# Side-chain swaps in an antibody Fv against an Actinopolyspora DUF4304 protein

The surface covered by this antibody Fv is made mostly of loops and strands, with helices contributing at the edges. It is rich in acidic side chains, mixed with serines, tryptophans and a few basic residues. It belongs to a DUF4304 domain-containing protein from Actinopolyspora, and the sequence may represent one domain of that protein.

Target: MGQAQDVLAEMLRDDVAPALRELGLKGSGKRYRLPSREYLAEIGIQSSLSSSSEWLKFTVNVSVIHRAGYKELRESRTHLPERPSPNTMYSTSCQWQQRLGKLVDGQDRWWVLDAEGESRQEVAADLVAAVRDAGLPALRARIEGAA

Starting Fv: VH: EVQLQQSGAELVKPGASVKLSCTASGFTITSRAIHWVKQRPEQGLEWIGRIYAGDGNIKYDPKFQGKATITADTSSNTAYLQLSSLTSEDTAVYYCARGIWMKYWGQGTTLTVSS VL: DIVLTQSQKFMSTSVGDRVSVTCKASQNVANLLAWYQQKPGQSPKALIYSATRRFSGVPDRFTGSGSGTDFTLTISNVQSEDLAEYFCQQIYEYPLTFGGGTKLEIK

Modelled complex:
């Protein structure tokens, strides 16, 4: 595992996850959910495959999956995972997904970390603010508006 | 403070090889990639490649594969660019730069290939 | 390879003016674009990273904007020391590539 991936793991564990849990999300690492009986409403962190040990980039997905709809989808597509990922678009028939940057200001946004973690605190604060101010409101609107 | 000190100007004959150096201070070359960039007079900048000595990964622009060889010596905190089979097209200023955003640049090394 | 096109090779302006340098990417590079300044006889100097963020010590009259394929470096209140060549660079994918440059002349 590259040094930049270690910085990401530490930032998520120590800076991001605690702050997101205080906002009412559950989870750790690269995956957080807003509890709902009818929907799987999640924030997912997606690392780029082109990342290196010196630096990496990641983006963030906001996903709402209708649980019953996904279960029905799996019956016809048996290769699909029992626990779907917020970072994968399975079907518009049961899922809404959007990039967090698009929710914030309409821009596709990637966050960059280096192996020394020089920008770690800035990245963590910006990520938490984006989730608080755009990601969570979008999740809430989708699970409440669909009810 | 971060600094990149490059080796001095080179005057070489066509067909020869040359090895340019970039010595880092204020950081270790195992913590950030060192990039090499070519600039010919009145031309834009061309990325040649980079080395991340922390894991030994080297990447090249395909048009420089076979021409350029990038290495590093962690004991001297120095990255190297070797250019082979020199021609007049290799006459340029060569820069090293640090990190993915290339915030820090060396002063450049002028290479002149002349018969 | 991602091609970055700076359609204006030369621009002329006056002290105090506002000038914009454009950069167009051949494909989406998101916000992973940088701007550099190179004064005659000097190494490039980093101005902007992540499309819109200034490096420490860069005057606030330099502003980056854009995302995706269309990017702009805006210099407000141009000063005589802004005589330089400006170029963009993407870090979205390897090989890293630079724009062809825009030379700013101050009259």
């Amino acid at each position: 595992m590259g040094q930049a991936q270690d910085v990401l793991a530490e930032m998520l564990r120590d800076d991001v996850a605690p702050a997101l849990r205080e906002l009412g999300l559950k989870g750790s690492g690269k995956r957080y959910r807003l509890p709902s009986r009818e929907y799987l409403a999640e924030i997912g962190i997606q690392s780029s495959l082109s990342s290196s040990s010196e630096w990496l980039k990641f983006t963030v997905n906001v996903s709402v999956i209708h649980r019953a709809g996904y279960k029905e989808l799996r019956e016809s597509r048996t290769h699909l995972p029992e626990r779907p990922s917020p970072n994968t678009m399975y079907s518009t028939s049961c899922q809404w997904q959007q990039r967090l940057g698009k929710l914030v200001d309409g821009q596709d946004r990637w966050w960059v970390l280096d192996a020394e973690g020089e920008s770690r605190q800035e990245v963590a604060a910006d990520l938490v603010a984006a989730v608080r101010d755009a990601g969570l409101p979008a999740l809430r609107a989708r699970i409440e508006g669909a009810a | 403070e971060v600094q990149l000190q490059q080796s001095g100007a080179e005057l070489v004959k066509p067909g020869a090889s040359v090895k340019l150096s970039c010595t880092a201070s204020g950081f270790t070359i195992t913590s950030r990639a060192i990039h090499w960039v070519k600039q010919r007079p009145e031309q834009g900048l061309e990325w040649i490649g980079r080395i991340y000595a922390g894991d030994g990964n080297i990447k090249y622009d395909p048009k420089f594969q076979g021409k350029a060889t990038i290495t590093a010596d962690t004991s001297s905190n120095t990255a190297y660019l070797q250019l082979s089979s020199l021609t007049s097209e290799d006459t340029a200023v060569y820069y090293c730069a640090r990190g993915i955003w290339m915030k820090y640049w060396g002063q450049g090394t002028t290479l002149t290939v002349s018969s | 390879d991602i091609v970055l096109t700076q359609s204006q090779k030369f621009m002329s302006t006056s002290v105090g003016d506002r000038v914009s340098v454009t950069c167009k990417a051949s494909q989406n590079v998101a916000n992973l674009l940088a701007w550099y300044q190179q004064k005659p006889g000097q190494s490039p100097k980093a101005l902007i990273y992540s499309a819109t963020r200034r490096f420490s010590g860069v005057p606030d009259r330099f502003t980056g904007s854009g995302s995706g394929t269309d990017f702009t470096l805006t210099i407000s209140n141009v000063q005589s020391e802004d005589l330089a060549e400006y170029f963009c660079q993407q870090i979205y994918e390897y090989p890293l590539t630079f724009g062809g440059g825009t030379k700013l002349e101050i009259k």

Every structure and every effect on binding described here is computed, and none is measured. Residues are numbered sequentially along each chain, without an antibody numbering scheme.

In the starting model, the heavy chain covers target Ser53, Glu54 and the acidic stretch from Asp114 to Glu118. The light chain covers target Lys57, the Gln107–Trp110 loop and Glu122. Both chains meet at target Trp55. Each mutant is built on the parent sequence, meaning the best design so far, and compared with it.

## Heavy-chain Ile100→Val and light-chain Thr52→Ser

Heavy-chain Ile100, in CDR-H3, rests against target Trp55, while light-chain Thr52, in CDR-L2, has no lasting contact with the target. Introducing Ile100→Val and Thr52→Ser together is predicted to raise binding, and this mutant becomes the parent sequence.

Val100 still lies against Trp55, and Ser52 stays clear of the target. Light-chain Ala30 now reaches target Trp110, and light-chain Tyr92 settles against target Lys57. A shorter hydrophobic side chain may let the Fv sit closer, but neither swap is tested alone, so neither can take the credit.

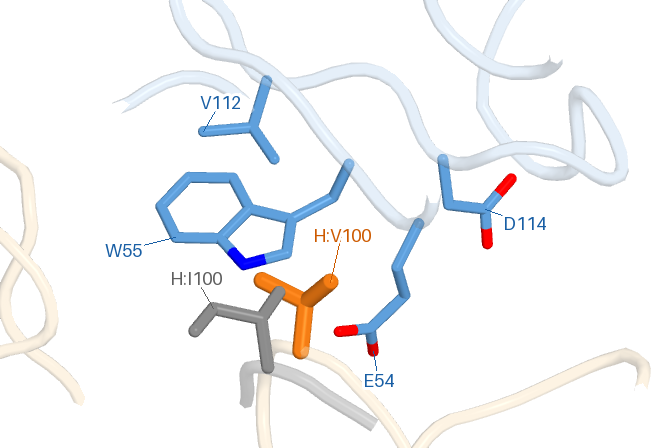
Heavy-chain Ile100→Val beside target Glu54, Trp55, Val112 and Asp114, with the old side chain in gray, the new one in orange and target residues in blue. These views use one predicted model apiece and draw its polar contacts as dashes; the description keeps to bonds found in a majority of the models.

## Light-chain Asn31→Tyr

Light-chain Asn31, in CDR-L1, lies against target Arg109 and hydrogen-bonds to the backbone of target Trp110. Compared with the parent sequence, Asn31→Tyr is predicted to reduce affinity sharply, and it is dropped.

The mutant has no reliable modelled pose, so its contacts cannot be read. A tyrosine ring probably cannot reproduce the short amide's bond to the target backbone.

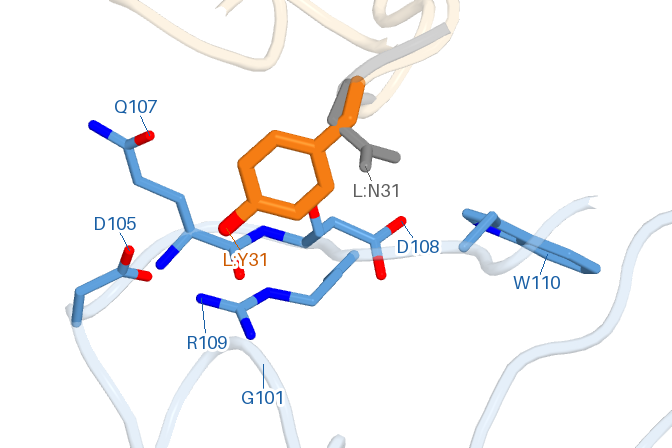
Light-chain Asn31→Tyr, laid onto the parent's pose, near target Gln107, Asp108, Arg109 and Trp110.

## Light-chain Asn31→His

Histidine, a smaller and more polar ring, now replaces the same asparagine at target Arg109 and Trp110. The computed result for binding is a large loss relative to the parent sequence, so Asn31 stays.

Again the Fv cannot be placed with confidence. Histidine can donate and accept hydrogen bonds, which suggests that polarity is insufficient without the right geometry.

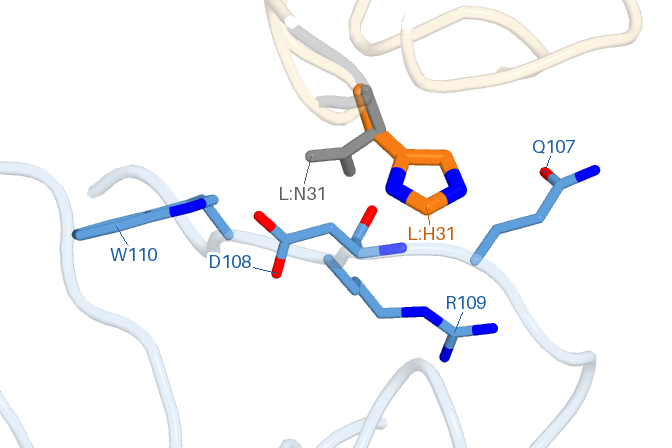
Light-chain Asn31→His, laid onto the parent's pose, with target Gln107, Asp108, Arg109 and Trp110.

## Light-chain Tyr92→Glu

Light-chain Tyr92, in CDR-L3, leans on target Lys57 and hydrogen-bonds to it through its own backbone. The Tyr92→Glu mutant behaves in the model as a severely compromised binder and is set aside.

No trustworthy pose emerges. Glutamate might look like a natural partner for lysine, but it gives up the broad ring that can cover the lysine's aliphatic stem. It also brings negative charge to an already acidic surface.

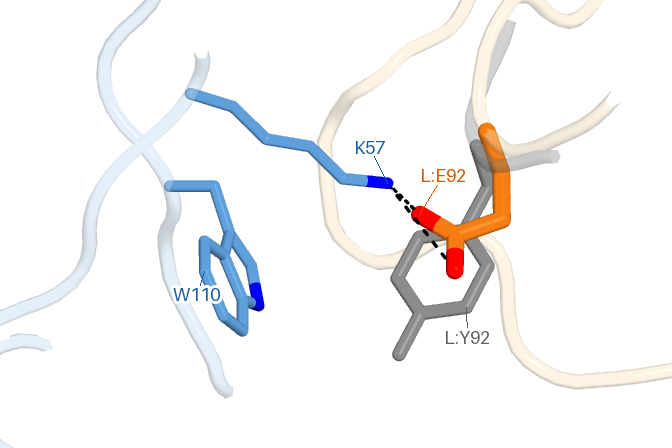
Light-chain Tyr92→Glu next to target Lys57 and Trp110.

## Heavy-chain Asp55→Asn

Heavy-chain Asp55, in CDR-H2, hydrogen-bonds to target Ser53. In silico, the affinity of the Asp55→Asn mutant declines relative to the parent sequence, which is retained.

Asn55 only grazes target Gln3 and Ser53, and a new contact between heavy-chain Tyr52 and target Ala115 does not compensate. The side chains are nearly the same shape, so the likely difference is that a carboxylate accepts the serine's hydrogen bond better than a neutral amide.

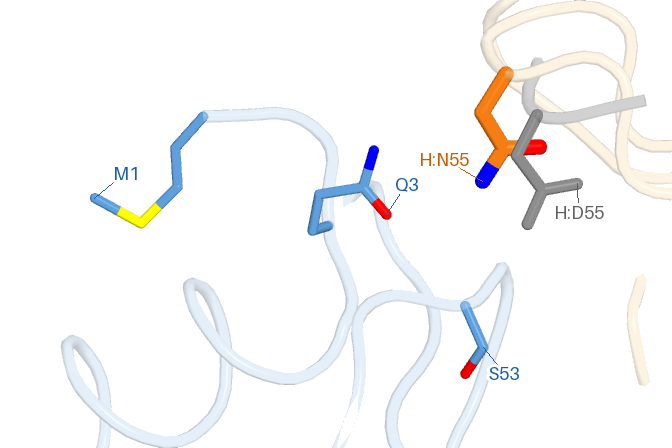
Heavy-chain Asp55→Asn with target Met1, Gln3 and Ser53.

## Heavy-chain Val100→His and light-chain Tyr92→Gln

Heavy-chain Val100 touches target Trp55, and light-chain Tyr92 holds target Lys57. With Val100→His and Tyr92→Gln combined, predicted binding is far weaker than that of the parent sequence, and neither swap is kept.

The arrangement of the complex becomes uncertain. One swap puts a polar ring into a hydrophobic contact and the other removes an aromatic face. Either or both could be responsible.

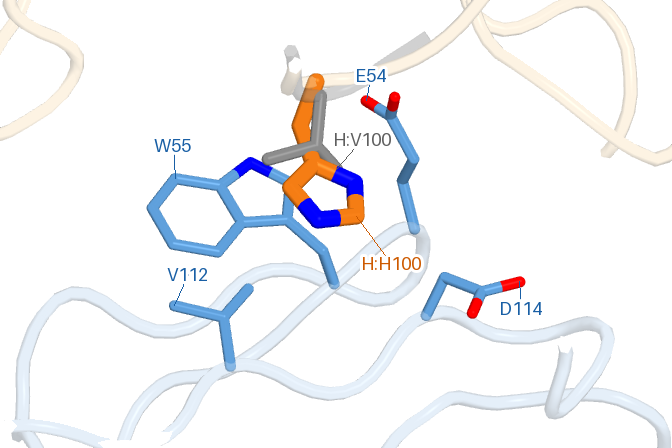
Heavy-chain Val100→His among target Glu54, Trp55, Val112 and Asp114.

## Heavy-chain Tyr52→Pro

Heavy-chain Tyr52, in CDR-H2, hydrogen-bonds to target Gln3 and lies across target Ser53 and Glu54. Introducing Tyr52→Pro is expected to lower binding greatly, and the tyrosine stays.

The model finds no convincing placement for this mutant. Proline removes both ring and hydroxyl and constrains the backbone, so lost contacts and a distorted loop are both plausible causes.

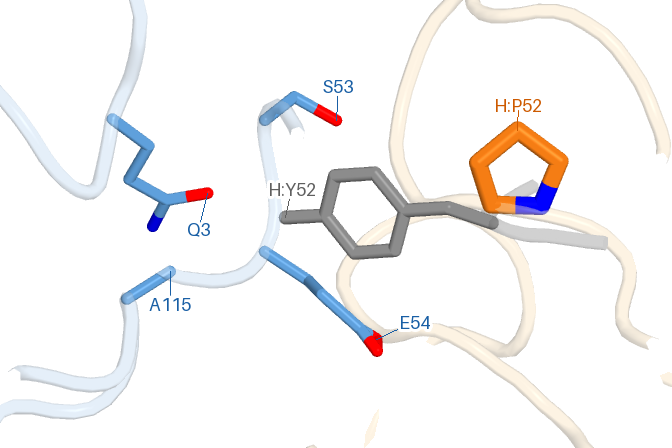
Heavy-chain Tyr52→Pro near target Gln3, Ser53, Glu54 and Ala115.

## Heavy-chain Gly54→Glu

Heavy-chain Gly54 sits in CDR-H2 without a persistent target contact. Gly54→Glu is predicted to reduce affinity compared with the parent sequence and is not carried forward.

The new glutamate finds no partner. Elsewhere, heavy-chain Ser31 leaves target Glu116, heavy-chain Arg32 loses its salt bridge to target Glu118, and light-chain Ala30 leaves target Trp110. These scattered losses suggest a shifted fit, perhaps because the loop needs glycine's flexibility or because the acidic target repels the added charge.

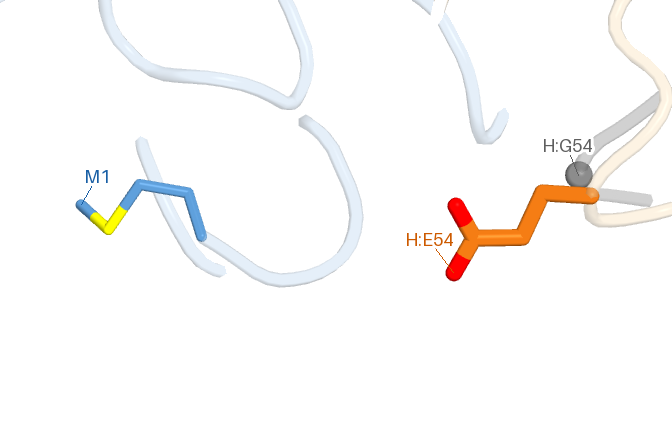
Heavy-chain Gly54→Glu with target Met1.

## Heavy-chain Lys59→Gln

Heavy-chain Lys59, at the end of CDR-H2, also has no stable contact with the target. For Lys59→Gln, the computed result is a gain in binding, and the mutant takes over as the parent sequence.

Gln59 hydrogen-bonds to target Ser51. Heavy-chain Asn57 now bonds to the backbone of Ser51 and touches target Ser52, while heavy-chain Asp55 adds a bond to the backbone of target Ser53. A neutral amide appears to suit this serine-rich loop better than a long, charged lysine, letting more of CDR-H2 engage.

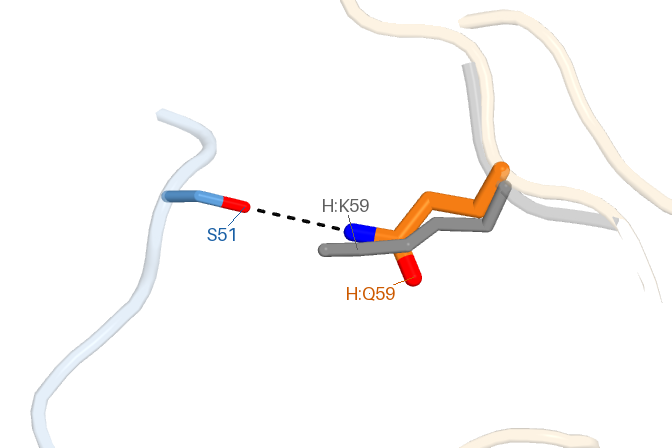
Heavy-chain Lys59→Gln beside target Ser51.

## Light-chain Tyr92→Trp

In the current parent sequence, light-chain Tyr92 holds target Lys57 through a backbone hydrogen bond. The Tyr92→Trp mutant behaves computationally as an improved binder and becomes the new parent sequence.

Trp92 keeps that bond and lays its larger ring against both Lys57 and target Trp110. The broader coverage apparently outweighs some losses: heavy-chain Asn57 and Gln59 give up their bonds to target Ser51, and light-chain Leu32 no longer touches Trp110. Taken with the glutamate mutant, this suggests that the site rewards aromatic surface more than a complementary charge.

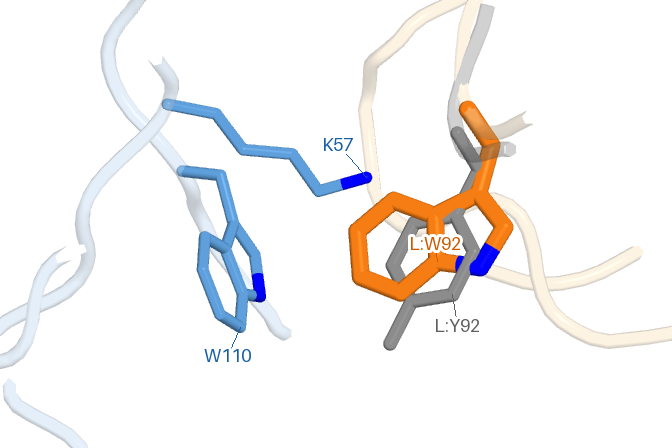
Light-chain Tyr92→Trp with target Lys57 and Trp110.

## Heavy-chain Ser31→His

Heavy-chain Ser31, in CDR-H1, touches target Glu116. In silico, the affinity of Ser31→His is about on par with the parent sequence, so serine is retained.

His31 touches the same glutamate and adds nothing new. The position seems to have room for a ring without benefiting from one.

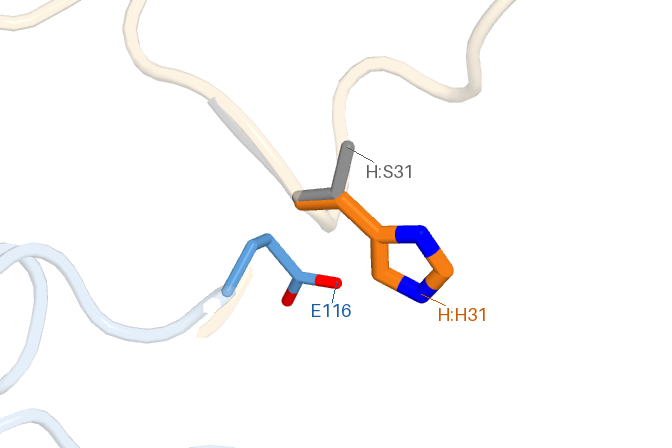
Heavy-chain Ser31→His next to target Glu116.

## Light-chain Asn28→Gln

Light-chain Asn28, in CDR-L1, only brushes target Asp108. Predicted binding of the Asn28→Gln mutant roughly matches that of the parent sequence, and the swap is not adopted.

Gln28 makes no lasting contact, and light-chain Ala30 also loses touch with Asp108. These peripheral contacts probably contribute little.

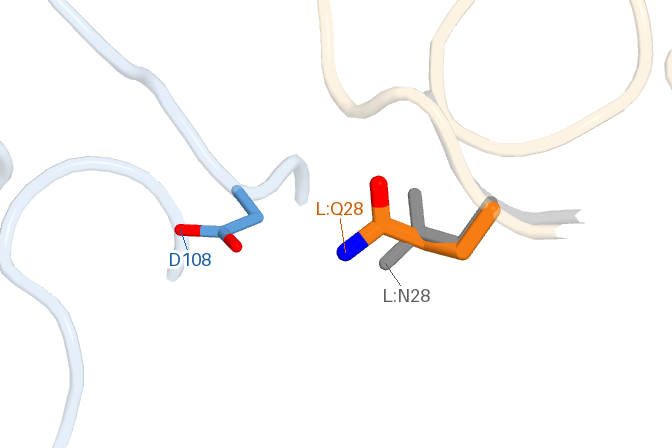
Light-chain Asn28→Gln near target Asp108.

## Light-chain Asn31→Val

Light-chain Asn31 still lies against target Arg109 and bonds to the backbone of target Trp110. Introducing Asn31→Val is predicted to lower binding steeply, and the parent sequence stands.

No dependable pose is obtained. Valine is close to asparagine in size, so bulk alone cannot explain the losses at this position. Its side chain cannot hydrogen-bond, which points again to the amide.

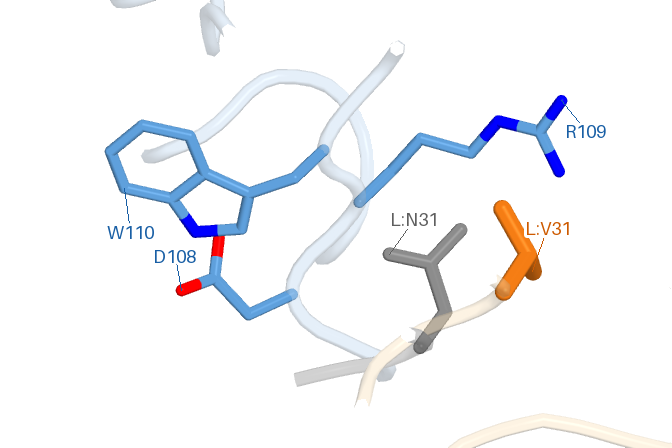
Light-chain Asn31→Val with target Asp108, Arg109 and Trp110.

## Light-chain Arg53→Thr

Light-chain Arg53, in CDR-L2, forms salt bridges with Glu122 and Asp126 on a target helix. Arg53→Thr is predicted to roughly preserve affinity, and the parent sequence keeps its arginine.

Thr53 makes only glancing contact with Glu122, and the salt bridges are gone. The contacts alone do not explain why this costs so little, although ion pairs at an interface edge often gain little over contact with water.

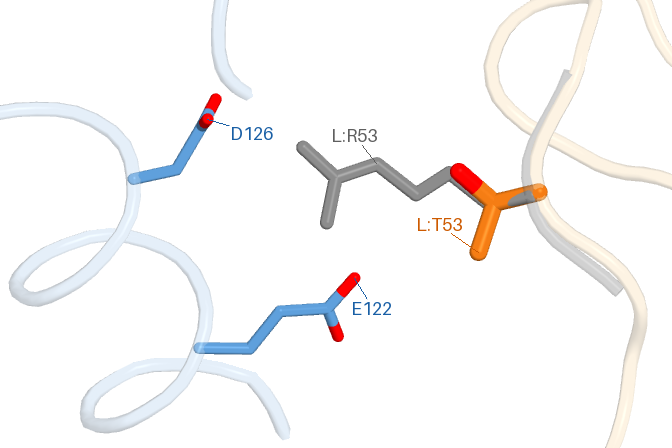
Light-chain Arg53→Thr facing target Glu122 and Asp126.

## Light-chain Asn31→Arg

Arginine now replaces light-chain Asn31, the partner of target Arg109 and the Trp110 backbone. The computed outcome is a large loss of binding relative to the parent sequence, and the swap is discarded.

The model cannot settle on a pose. Target Asp105 and Asp108 are nearby, but arginine is probably too long to make asparagine's backbone bond, and it brings positive charge close to Arg109.

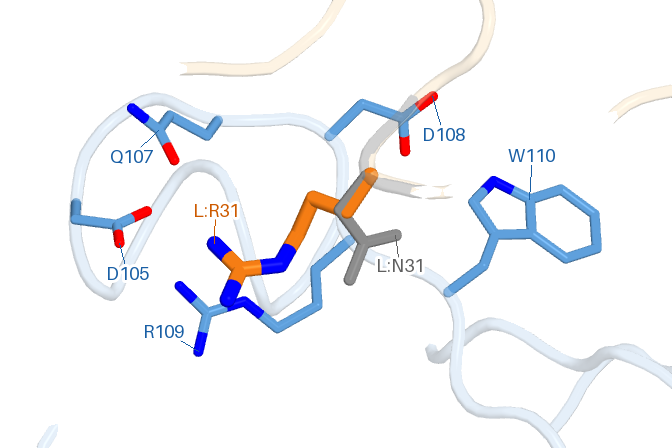
Light-chain Asn31→Arg, laid onto the parent's pose, near target Asp105, Asp108, Arg109 and Trp110.

## Heavy-chain Asp55→Glu and light-chain Asn31→Arg

Heavy-chain Asp55 now hydrogen-bonds to target Ser52 and Ser53, including the Ser53 backbone, while light-chain Asn31 holds target Arg109 and Trp110. The mutant carrying Asp55→Glu and Asn31→Arg is modelled as a badly compromised binder, and neither swap is kept.

Its placement on the target is unresolved. Asn31→Arg alone already causes a large predicted loss, so the effect of lengthening Asp55 remains unknown.

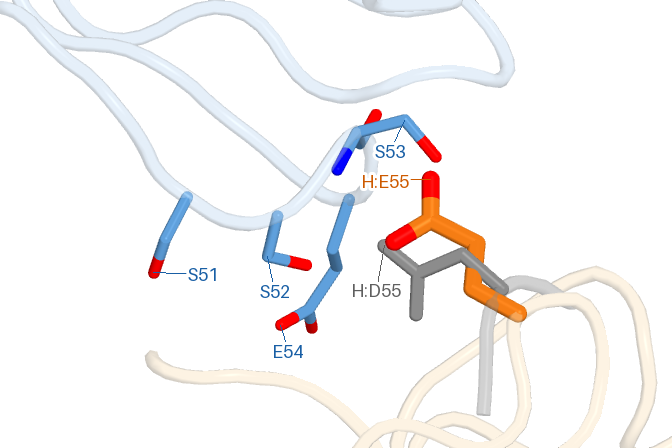
Heavy-chain Asp55→Glu, laid onto the parent's pose, with target Ser51, Ser52, Ser53 and Glu54.

## The resulting design

The best design overall carries heavy-chain Ile100→Val and Lys59→Gln with light-chain Thr52→Ser and Tyr92→Trp. It is predicted to bind far better than the starting Fv, and its interface is modelled with confidence.

Final Fv: VH: EVQLQQSGAELVKPGASVKLSCTASGFTITSRAIHWVKQRPEQGLEWIGRIYAGDGNIQYDPKFQGKATITADTSSNTAYLQLSSLTSEDTAVYYCARGVWMKYWGQGTTLTVSS VL: DIVLTQSQKFMSTSVGDRVSVTCKASQNVANLLAWYQQKPGQSPKALIYSASRRFSGVPDRFTGSGSGTDFTLTISNVQSEDLAEYFCQQIWEYPLTFGGGTKLEIK

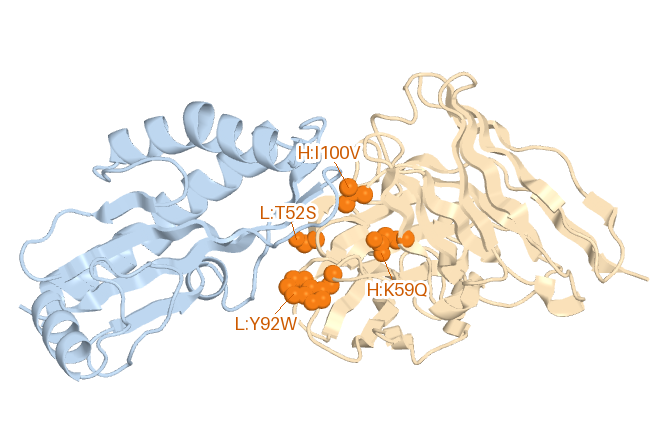
The whole final complex, with the target in pale blue, the Fv in pale orange and side chains that differ from the start as orange spheres.

## What this target wants from a binder

On the light chain, the predictions favor asparagine at position 31, where its amide meets the backbone of target Trp110. Tyrosine, histidine, valine and arginine all do far worse. At light-chain position 92 they favor a large aromatic residue, with tryptophan spanning target Lys57 and Trp110.

At target Trp55, the favored design uses heavy-chain Val100 and light-chain Ile91 for hydrophobic contact and light-chain Tyr94 for a hydrogen bond. It meets the acidic residues with heavy-chain Arg32 at target Asp114 and Glu118, and heavy-chain Arg50 at target Glu54. Of these positions, only 100 is varied, and never alone.

Along the target's Ser51–Glu54 loop, the predictions favor heavy-chain Tyr52, Gly54 and Asp55. They also prefer glutamine to lysine at heavy-chain position 59, although its bond to Ser51 does not persist in the final model.

Heavy-chain position 31 and light-chain positions 28 and 53 each tolerate the swap tried, with no predicted gain. The predictions argue against replacing light-chain Asn31, putting glutamate at light-chain 92 or heavy-chain 54, neutralizing heavy-chain Asp55, and placing proline at heavy-chain 52.